The surface this binder covers is a mixed one. Helices supply much of it, with several positively charged side chains standing among small and greasy ones. Beside them runs a strand edge that leads into a loop rich in proline, and a second acidic and oily patch lies a little further off. The target is nucleoside 2-deoxyribosyltransferase from Actinomycetes, an enzyme that moves a deoxyribose sugar from one nucleobase to another. The binder is an antibody Fv, made of a heavy chain (HC) and a light chain (LC). Nothing here is measured in a laboratory: the structures are predicted, and the effect of every change is a computed judgement of the interface.

Target: MVTLTICGSARHRAAIHQTGRLLGDAGFVVLTPPLHRIDELTAGQPAEAKELAWKGATFAHLNRIVKADVVFIVNPDGYLGSSTTLELGYAVALGKLVGAMMPDANELARGVLFDLVLHCKEVDLAVAELTNRLSPMAGKWPRT

Starting design: VH: QVQLQESGAEVMKPGASVKISCKATGYTFGSIYIEWVKQRPGHGLEWIGEIEIEEGEAYYNEKFKGKATFTADTSSNTAYMQLSSLTSEDSAVYYCARWHEGTKYWGQGTTLTVSS VL: DIELTQSPATLSVTPGDSVSLSCRASQSIRNNLHWYQQKSHESPRLLIKYATTLLSGIPSRFSGSGSGTDFTLSINSVETEDFGMYFCQQGKDIPLTFGGGTKLEIK

The two are predicted to dock like this:
């Protein structure tokens, strides 16, 4: 089973959810990001409680990247954001295969780190292309 | 081998609330998306919505907003659906379902009867 | 919302007949269409995923075809265990939606 960890900006919250569901439907093991739900869950709490919750969520998602065979960036408009940029650097440092829906819109230094760019703005097409290129079978990682 | 275990049948009065559970067994590793589906005799299958268990991210069919509320307990891999302000229209079989390893698993169904 | 229209509503056949069940989507869903069988008092069972992929353990007399908006489930030489309800479901966009079903019954 191929394990994918999804990364992406919370601006793409719905696309990230749909990507996770569709990749799971296709037979991948999927690990999903917290999507700023921490802000919702900690509303009205002291700053210390919010900071602790954010620390926990951040390390949990970094640990999901450690567990991944592939890190997949949901960037239908080419946007990453600060948290996703941090996660990209971590994935690269760990030697993970990094895929993205689109090229990076804003910075070549980030875009050159993508091992696979699908050029798909629509989630269902991106998942279909991932399934064709990666196959849920273990041990096959085409780079084209 | 059972992959999704739902809570037992319920008989409720109009105006009450009920909470149905769906426990995912066997694993495990990875995000678990639990879908909820309503089936009334003569009305086919209706998708109520879904929840990702670990992060609690839920999406609802607009038709069921205000009627259904999803929660989850990550430590037990259990999803919950609460149905509020029950009416006879809520009498149905409620299934949970998930994709796992390229196939679709369904709970056994929870029969809800709402009668005065 | 993506509507799925199944036809016919009922098929009355004799064992050994071959049948086709139709599912039409209100907009393109590419191949993201799944077929389920549901027998009386049972949970649905997935037969075919992604329009054409037969699940392990499903008899080879079942097949699926189509893409875009028009999909067909075919059963070659219906057997007595095949009678029951058949539903299509699109998995492309939320809310996920089901067709109204086709009842396959003995003539």
């Amino acid at each position: 089973m191929v394990t994918l960890t999804i990364c992406g900006s919370a601006r793409h919250r719905a696309a990230i959810h749909q990507t996770g569901r569709l990749l799971g439907d296709a037979g991948f093991v999927v690990l999903t990001p917290p999507l700023h739900r921490i802000d919702e869950l900690t509303a009205g709490q002291p700053a210390e409680a919010k900071e602790l919750a954010w620390k926990g969520a951040t390390f949990a998602h970094l640990n999901r990247i450690v567990k991944a065979d592939v890190v997949f960036i949901v960037n239908p408009d080419g946007y990453l954001g600060s948290s996703t940029t941090l996660e990209l650097g971590y994935a690269v440092a760990l030697g993970k295969l990094v895929g993205a829906m689109m090229p990076d819109a804003n910075e070549l230094a980030r875009g050159v780190l993508f091992d696979l760019v699908l050029h798909c703005k629509e989630v269902d097409l991106a998942v279909a292309e991932l399934t064709n290129r990666l196959s849920p079978m273990a041990g096959k990682w085409p780079r084209t | 081998q059972v992959q999704l275990q739902e809570s037992g049948a319920e008989v409720m009065k109009p105006g009450a609330s009920v909470k149905i559970s769906c426990k995912a067994t066997g694993y495990t590793f990875g995000s678990i998306y639990i879908e909820w589906v309503k089936q009334r005799p003569g009305h086919g299958l209706e998708w109520i919505g879904e929840i990702e268990i670990e992060e609690g991210e839920a999406y609802y069919n607009e038709k069921f907003k205000g009627k259904a509320t999803f929660t989850a307990d990550t430590s037990s891999n259990t999803a919950y659906m609460q149905l509020s302000s029950l009416t006879s229209e809520d009498s149905a079989v409620y299934y949970c379902a998930r994709w796992h390893e390229g196939t679709k698993y369904w709970g056994q169904g929870t029969t809800l009867t709402v009668s005065s | 919302d993506i509507e799925l229209t199944q036809s016919p509503a009922t098929l009355s056949v004799t064992p050994g007949d071959s049948v086709s069940l139709s599912c039409r989507a209100s907009q393109s869903i590419r191949n993201n269409l799944h077929w389920y069988q549901q027998k009386s008092h049972e949970s649905p069972r997935l037969l075919i995923k992604y329009a054409t992929t037969l699940l392990s353990g499903i008899p080879s007399r079942f097949s699926g075809s189509g893409s875009g908006t028009d999909f067909t489930l075919s059963i070659n030489s219906v057997e007595t265990e095949d009678f029951g309800m058949y539903f299509c479901q699109q998995g492309k966009d939320i809310p996920l939606t089901f067709g109204g079903g086709t009842k396959l019954e003995i003539k």

Numbering simply counts along each chain as shown, so it does not follow the usual antibody schemes. Binder residues are labeled HC or LC; a residue with neither label belongs to the target.

In the starting design, HC covers the strand edge, the proline loop and part of the helices. F29 of HC sits on V29, L31 and K67, while S31 of HC hydrogen-bonds along V30 and T32. Three HC acids face basic residues: E50 pairs with R21, and both E54 and E55 pair with R64. LC reaches Q18, R21 and D124 through its third loop. This design is the first template, and each mutant is compared with the template of the moment.

The first mutant carries the HC change F29T, in the first heavy-chain loop. F29 lies against V29, L31 and the K67 side chain, a largely greasy contact. With threonine there, predicted binding is reduced. T29 only grazes V29, and the contacts with L31 and K67 disappear. Threonine is smaller and more polar than phenylalanine, so it probably cannot fill the same space. The template stays as it was.

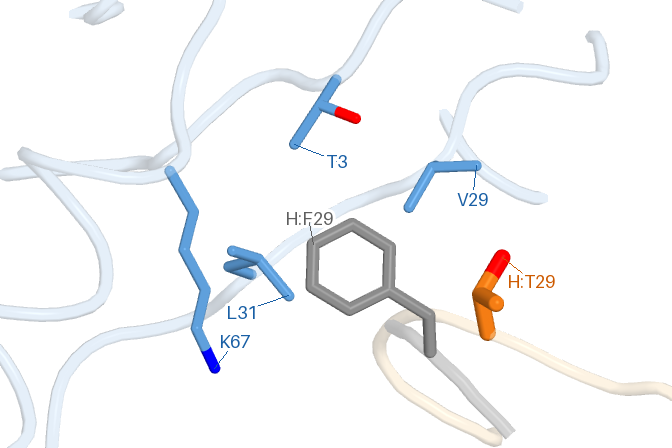
HC F29T, with the old side chain in gray, the new one in orange, and target residues T3, V29, L31 and K67 in blue. Here and below, any dashes link polar atoms that lie close in one sampled model; a bond that most other predictions lack is treated as absent in the text.

Next door, the HC change G30K puts a long, charged side chain where there was none. G30 lies close to V29, V30 and L31 but makes only slight contact with them. Predicted binding is reduced here too, and the template is kept. K30 finds no lasting partner on the target, and the neighboring F29 loses its contacts with V29, L31 and K67. A likely reason is that a bulky positive charge fits poorly beside this greasy strand and disturbs the phenylalanine that uses it.

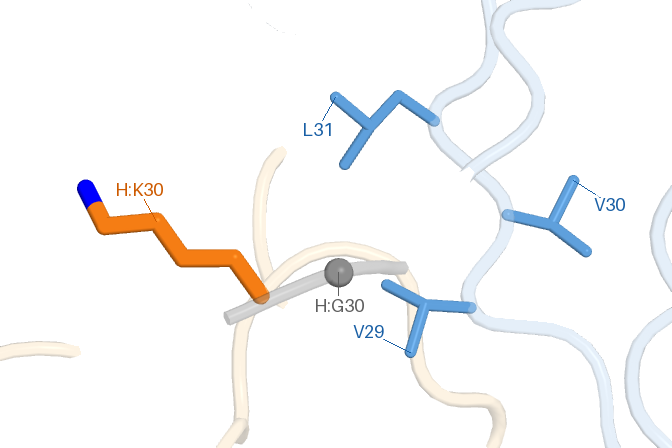
HC G30K beside target residues V29, V30 and L31.

The following mutant makes two LC changes together: N32Y in the first light-chain loop and L55E in the second. N32 makes only slight contact with L22, and L55 has no steady contact with the target. Predicted binding is improved, so both changes enter the template. Y32 now lies against L22 and D124, and its side chain hydrogen-bonds to the backbone of D124. Nearby, Y50 of LC gains hydrogen bonds to the backbone of D25 and A26. E55 of LC still touches nothing steadily, so the contacts point toward the tyrosine, whose ring and hydroxyl suit a patch that is both oily and polar. The two changes are not separated, however, and L55E may contribute.

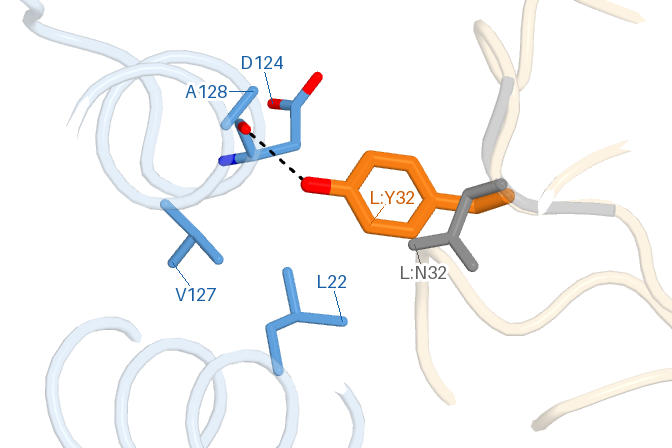
LC N32Y, with target residues L22, D124, V127 and A128.

In the third light-chain loop, the LC change L96D swaps a greasy residue for an acid. L96 just reaches R21, a basic residue that might seem to invite a negative charge. Yet predicted binding is greatly reduced, and the template does not change. D96 does form a salt bridge with R21. At the same time, the backbones of G91 and K92 of LC lose their hydrogen bonds to R21, and the D93 side chain of LC loses its bond to Q18. The new charge pair probably does not repay those losses, especially as E50 of HC already offers R21 an acid.

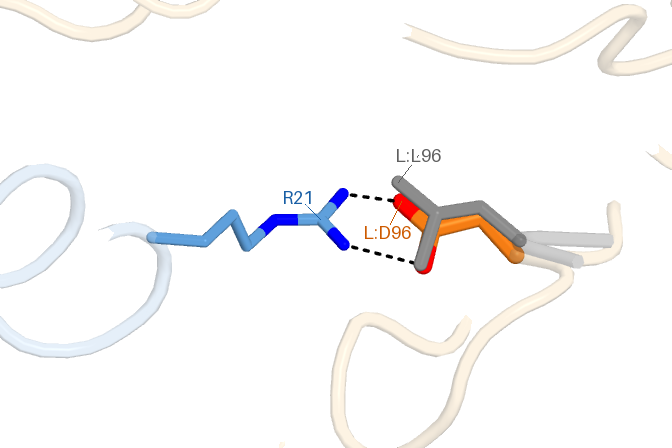
LC L96D facing target residue R21.

The HC change E101Q removes a charge from the third heavy-chain loop while nearly keeping the side chain's size. E101 rests against M1. Predicted binding is unchanged, and the template keeps its glutamate. Q101 rests against M1 in the same way, and Y27 of HC now touches M1 as well. Since M1 is contacted with or without the charge, the charge itself probably matters little at this spot.

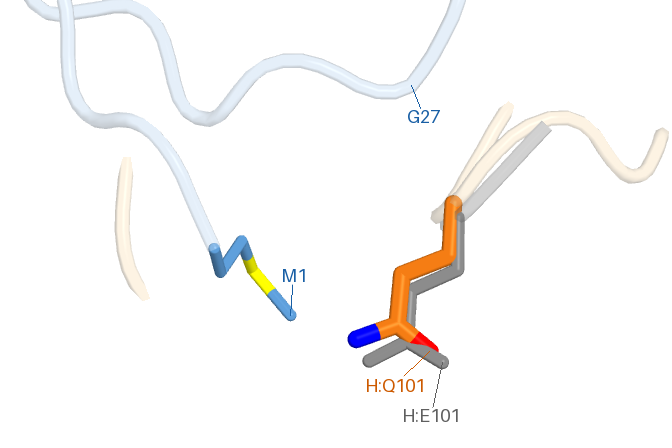
HC E101Q near target residues M1 and G27.

In the same loop, the HC change W99L trades a large aromatic ring for a smaller greasy side chain. W99 lies against D25. Predicted binding is unchanged once more, and the tryptophan stays in the template. L99 touches both G24 and D25. Around it, Y33 of HC leaves G20 and R21 for T32, and S31 of HC drops one of its hydrogen bonds to V30. Contacts are both gained and lost, which may be why the balance barely moves; a full aromatic ring does not appear essential here.

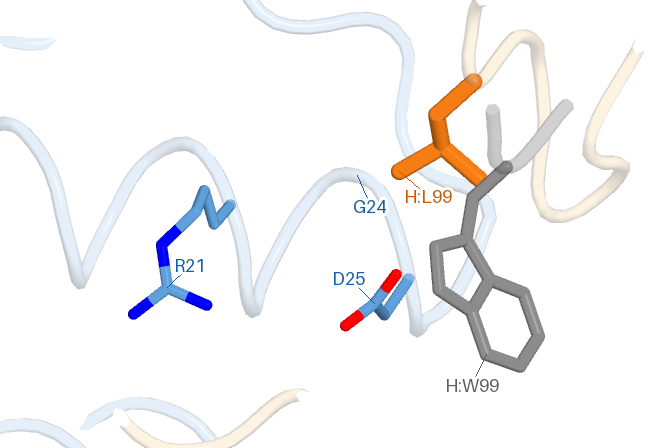
HC W99L with target residues R21, G24 and D25.

The LC change G91T adds a side chain to a glycine in the third light-chain loop. The backbone of G91 hydrogen-bonds to R21. Predicted binding is improved, and T91 joins the template alongside Y32 and E55 of LC. The backbone bond to R21 survives, and L96 of LC now lies against R21 too. The threonine side chain makes no listed contact of its own, so the contacts explain this gain only in part.

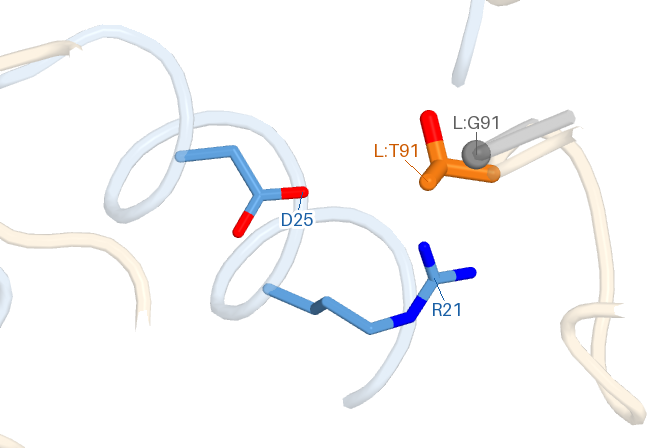
LC G91T with target residues R21 and D25.

The LC change Y32T returns to the first light-chain loop. In the template, Y32 covers L22 and D124 and hydrogen-bonds to the D124 backbone. Replacing it with threonine leaves predicted binding greatly reduced, and the template keeps Y32. T32 only brushes D124. Further along LC, the K92 backbone loses its bond to R21 and I94 loses its contact with H17, although several HC residues gain contacts. Threonine has a hydroxyl but no ring, so it is probably too small to cover this patch.

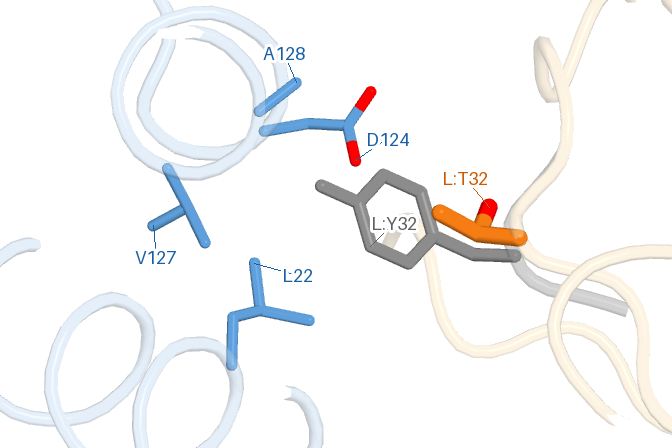
LC Y32T with target residues L22, D124, V127 and A128.

The LC change D93H replaces an acid whose side chain hydrogen-bonds to Q18. Predicted binding is unchanged, and D93 remains in the template. H93 gives up that bond and lies only lightly against Q18 and R21. The bond to Q18 therefore seems to carry little weight by itself, perhaps because the surrounding LC contacts stay in place.

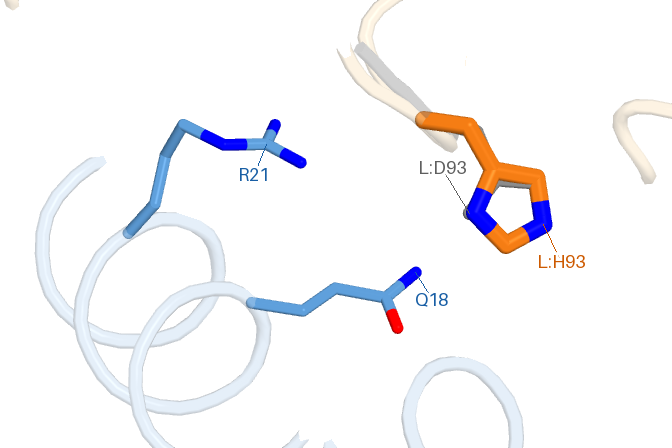
LC D93H with target residues Q18 and R21.

The LC change Y32R tests a long, positive side chain where Y32 touches L22 and D124, the latter an acid. Predicted binding is reduced, and the template still carries Y32. On its own, R32 looks well placed: it covers L22 and D124, keeps the hydrogen bond to the D124 backbone and adds a salt bridge to D124. The losses lie elsewhere in LC, where K92 gives up its backbone bond to R21, D93 its bond to Q18 and I94 its contact with H17. One plausible reading is that the flexible, charged arginine cannot replace the aromatic ring without unsettling its neighbors.

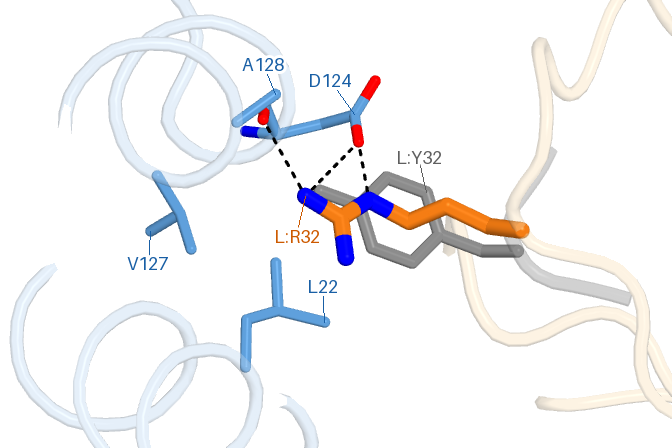
LC Y32R with target residues L22, D124, V127 and A128.

The HC change E55K reverses a charge in the second heavy-chain loop. E55 lies against P34, forms a salt bridge with R64, and hydrogen-bonds to R37 through its backbone. Predicted binding is improved, and K55 enters the template. K55 hydrogen-bonds to T32, at both its side chain and its backbone, and covers P33 and P34. It also sits close to R64, a like charge that should be unfavorable. The contacts with T32 and the prolines probably outweigh that cost, while E54 of HC still pairs with R64. E57 of HC also gains contact with P34 and a hydrogen bond to the L35 backbone.

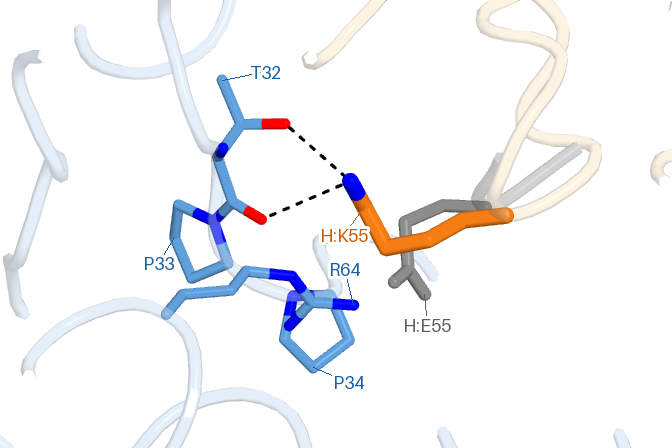
HC E55K with target residues T32, P33, P34 and R64.

The HC change E50T removes an acid from the second heavy-chain loop. E50 hydrogen-bonds to H17 and forms a salt bridge with R21. Predicted binding is greatly reduced, and E50 stays in the template. The prediction no longer settles on a trustworthy placement for this mutant, so no new contacts can be read. Threonine carries no charge to pair with R21, which is a likely part of the loss.

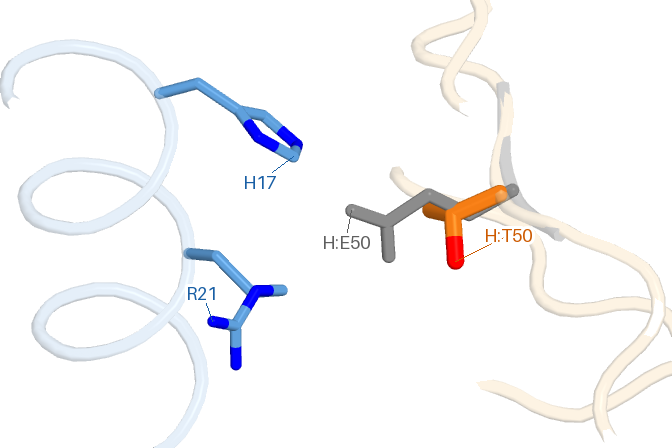
HC E50T laid onto the earlier design's pose, with target residues H17 and R21.

Two LC changes arrive together in the next mutant, Y32M and Y50I. Y32 makes its familiar contacts with L22 and D124, and Y50 hydrogen-bonds to the backbone of D25 and A26. Predicted binding is greatly reduced, so the template keeps both tyrosines. M32 still covers L22 and D124 but lacks the hydrogen bond, while I50 turns to W141 and loses both of its own. Neither greasy side chain can replace a tyrosine hydroxyl, which probably contributes, though the share belonging to each change is unknown.

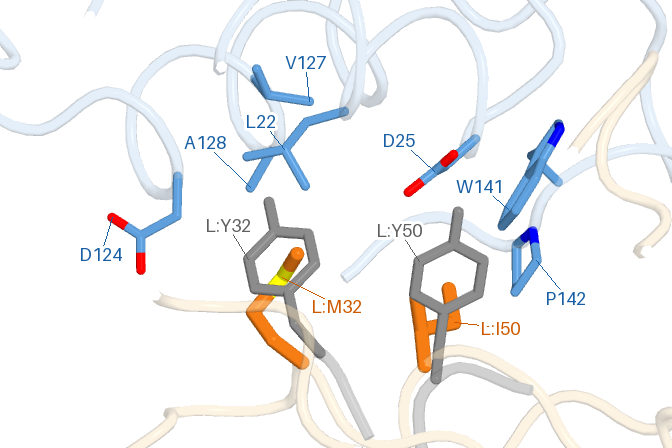
LC Y32M and Y50I with target residues L22, D25, D124, V127, A128, W141 and P142.

The next mutant pairs the HC change E57N with the LC change Y32K. E57 lies against P34, L35 and H36 and hydrogen-bonds to the backbone of L35 and H36; Y32 holds L22 and D124 as before. Predicted binding is greatly reduced, and the template is untouched. Again no reliable placement emerges, so the contacts cannot explain the drop. Asparagine is shorter than glutamate and uncharged, and lysine lacks an aromatic ring, but the two effects cannot be separated.

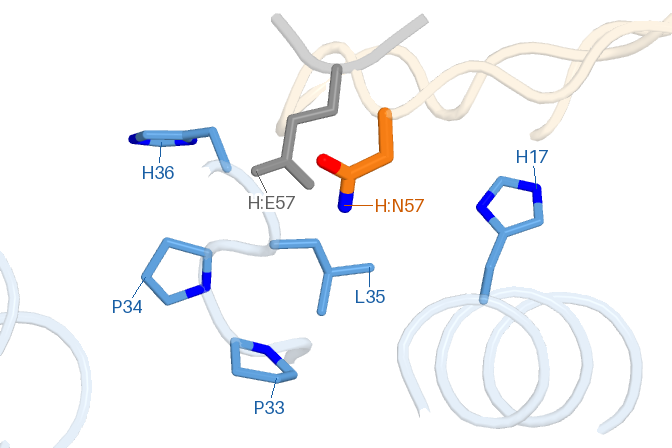
HC E57N with target residues H17, P33, P34, L35 and H36.

Another pair joins the HC change E57F to the LC change Y32H, replacing the same two sets of contacts. Predicted binding is greatly reduced, and the template remains as it is. F57 lies against R13, L35 and R37 but has lost the hydrogen bonds to L35 and H36. H32 touches D124 alone, and K92 and I94 of LC each lose a contact. Phenylalanine cannot form the side-chain hydrogen bonds that glutamate makes, a probable factor, but the blame cannot be divided between the changes.

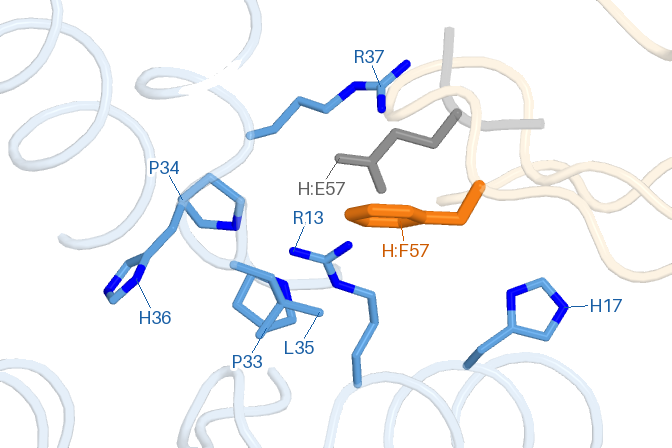
HC E57F with target residues R13, H17, P33, P34, L35, H36 and R37.

The best design overall is thus the template that carries E55K in HC and N32Y, L55E and G91T in LC. Its predicted binding is greatly improved over the starting design, and its predicted interface is a confident one.

Final design: VH: QVQLQESGAEVMKPGASVKISCKATGYTFGSIYIEWVKQRPGHGLEWIGEIEIEKGEAYYNEKFKGKATFTADTSSNTAYMQLSSLTSEDSAVYYCARWHEGTKYWGQGTTLTVSS VL: DIELTQSPATLSVTPGDSVSLSCRASQSIRNYLHWYQQKSHESPRLLIKYATTLESGIPSRFSGSGSGTDFTLSINSVETEDFGMYFCQQTKDIPLTFGGGTKLEIK

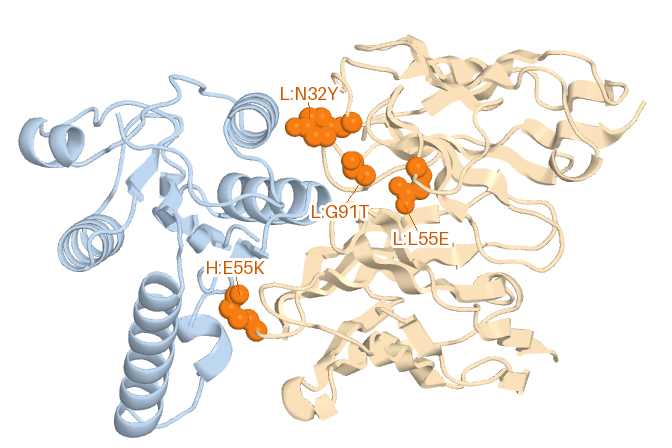
The whole final complex, with the target in pale blue, the binder in pale orange, and the side chains that differ from the start as orange spheres.

Taken together, the predictions favor a binder that matches each part of this mixed surface with its own chemistry. At LC 32, beside L22 and D124, they favor tyrosine. Threonine and arginine each do worse there alone, and methionine, lysine and histidine all appear in weaker mutants, though always with a second change. Covering the patch or pairing with D124 is not enough by itself.

Against V29, L31 and K67, the predictions favor a large greasy residue at HC 29 and no lysine at HC 30. Facing H17 and R21, they favor keeping the acid at HC 50. That does not make every acid near R21 welcome: at LC 96, aspartate gains the salt bridge and still does much worse than leucine. By the proline loop, lysine at HC 55 is preferred to glutamate, reaching T32 while E54 remains near R64. At LC 91, threonine is preferred to glycine, for reasons the contacts only partly show.

Some lessons stay tentative. E57 of HC and Y50 of LC both make hydrogen bonds worth keeping, but each is changed only alongside Y32. L55E of LC is never tested apart from N32Y. Other positions look forgiving: HC 99 accepts leucine, HC 101 accepts glutamine and LC 93 accepts histidine with little predicted effect. The main thing to avoid is judging a change by its own new contact alone, since a fresh salt bridge can come with the loss of several neighboring bonds.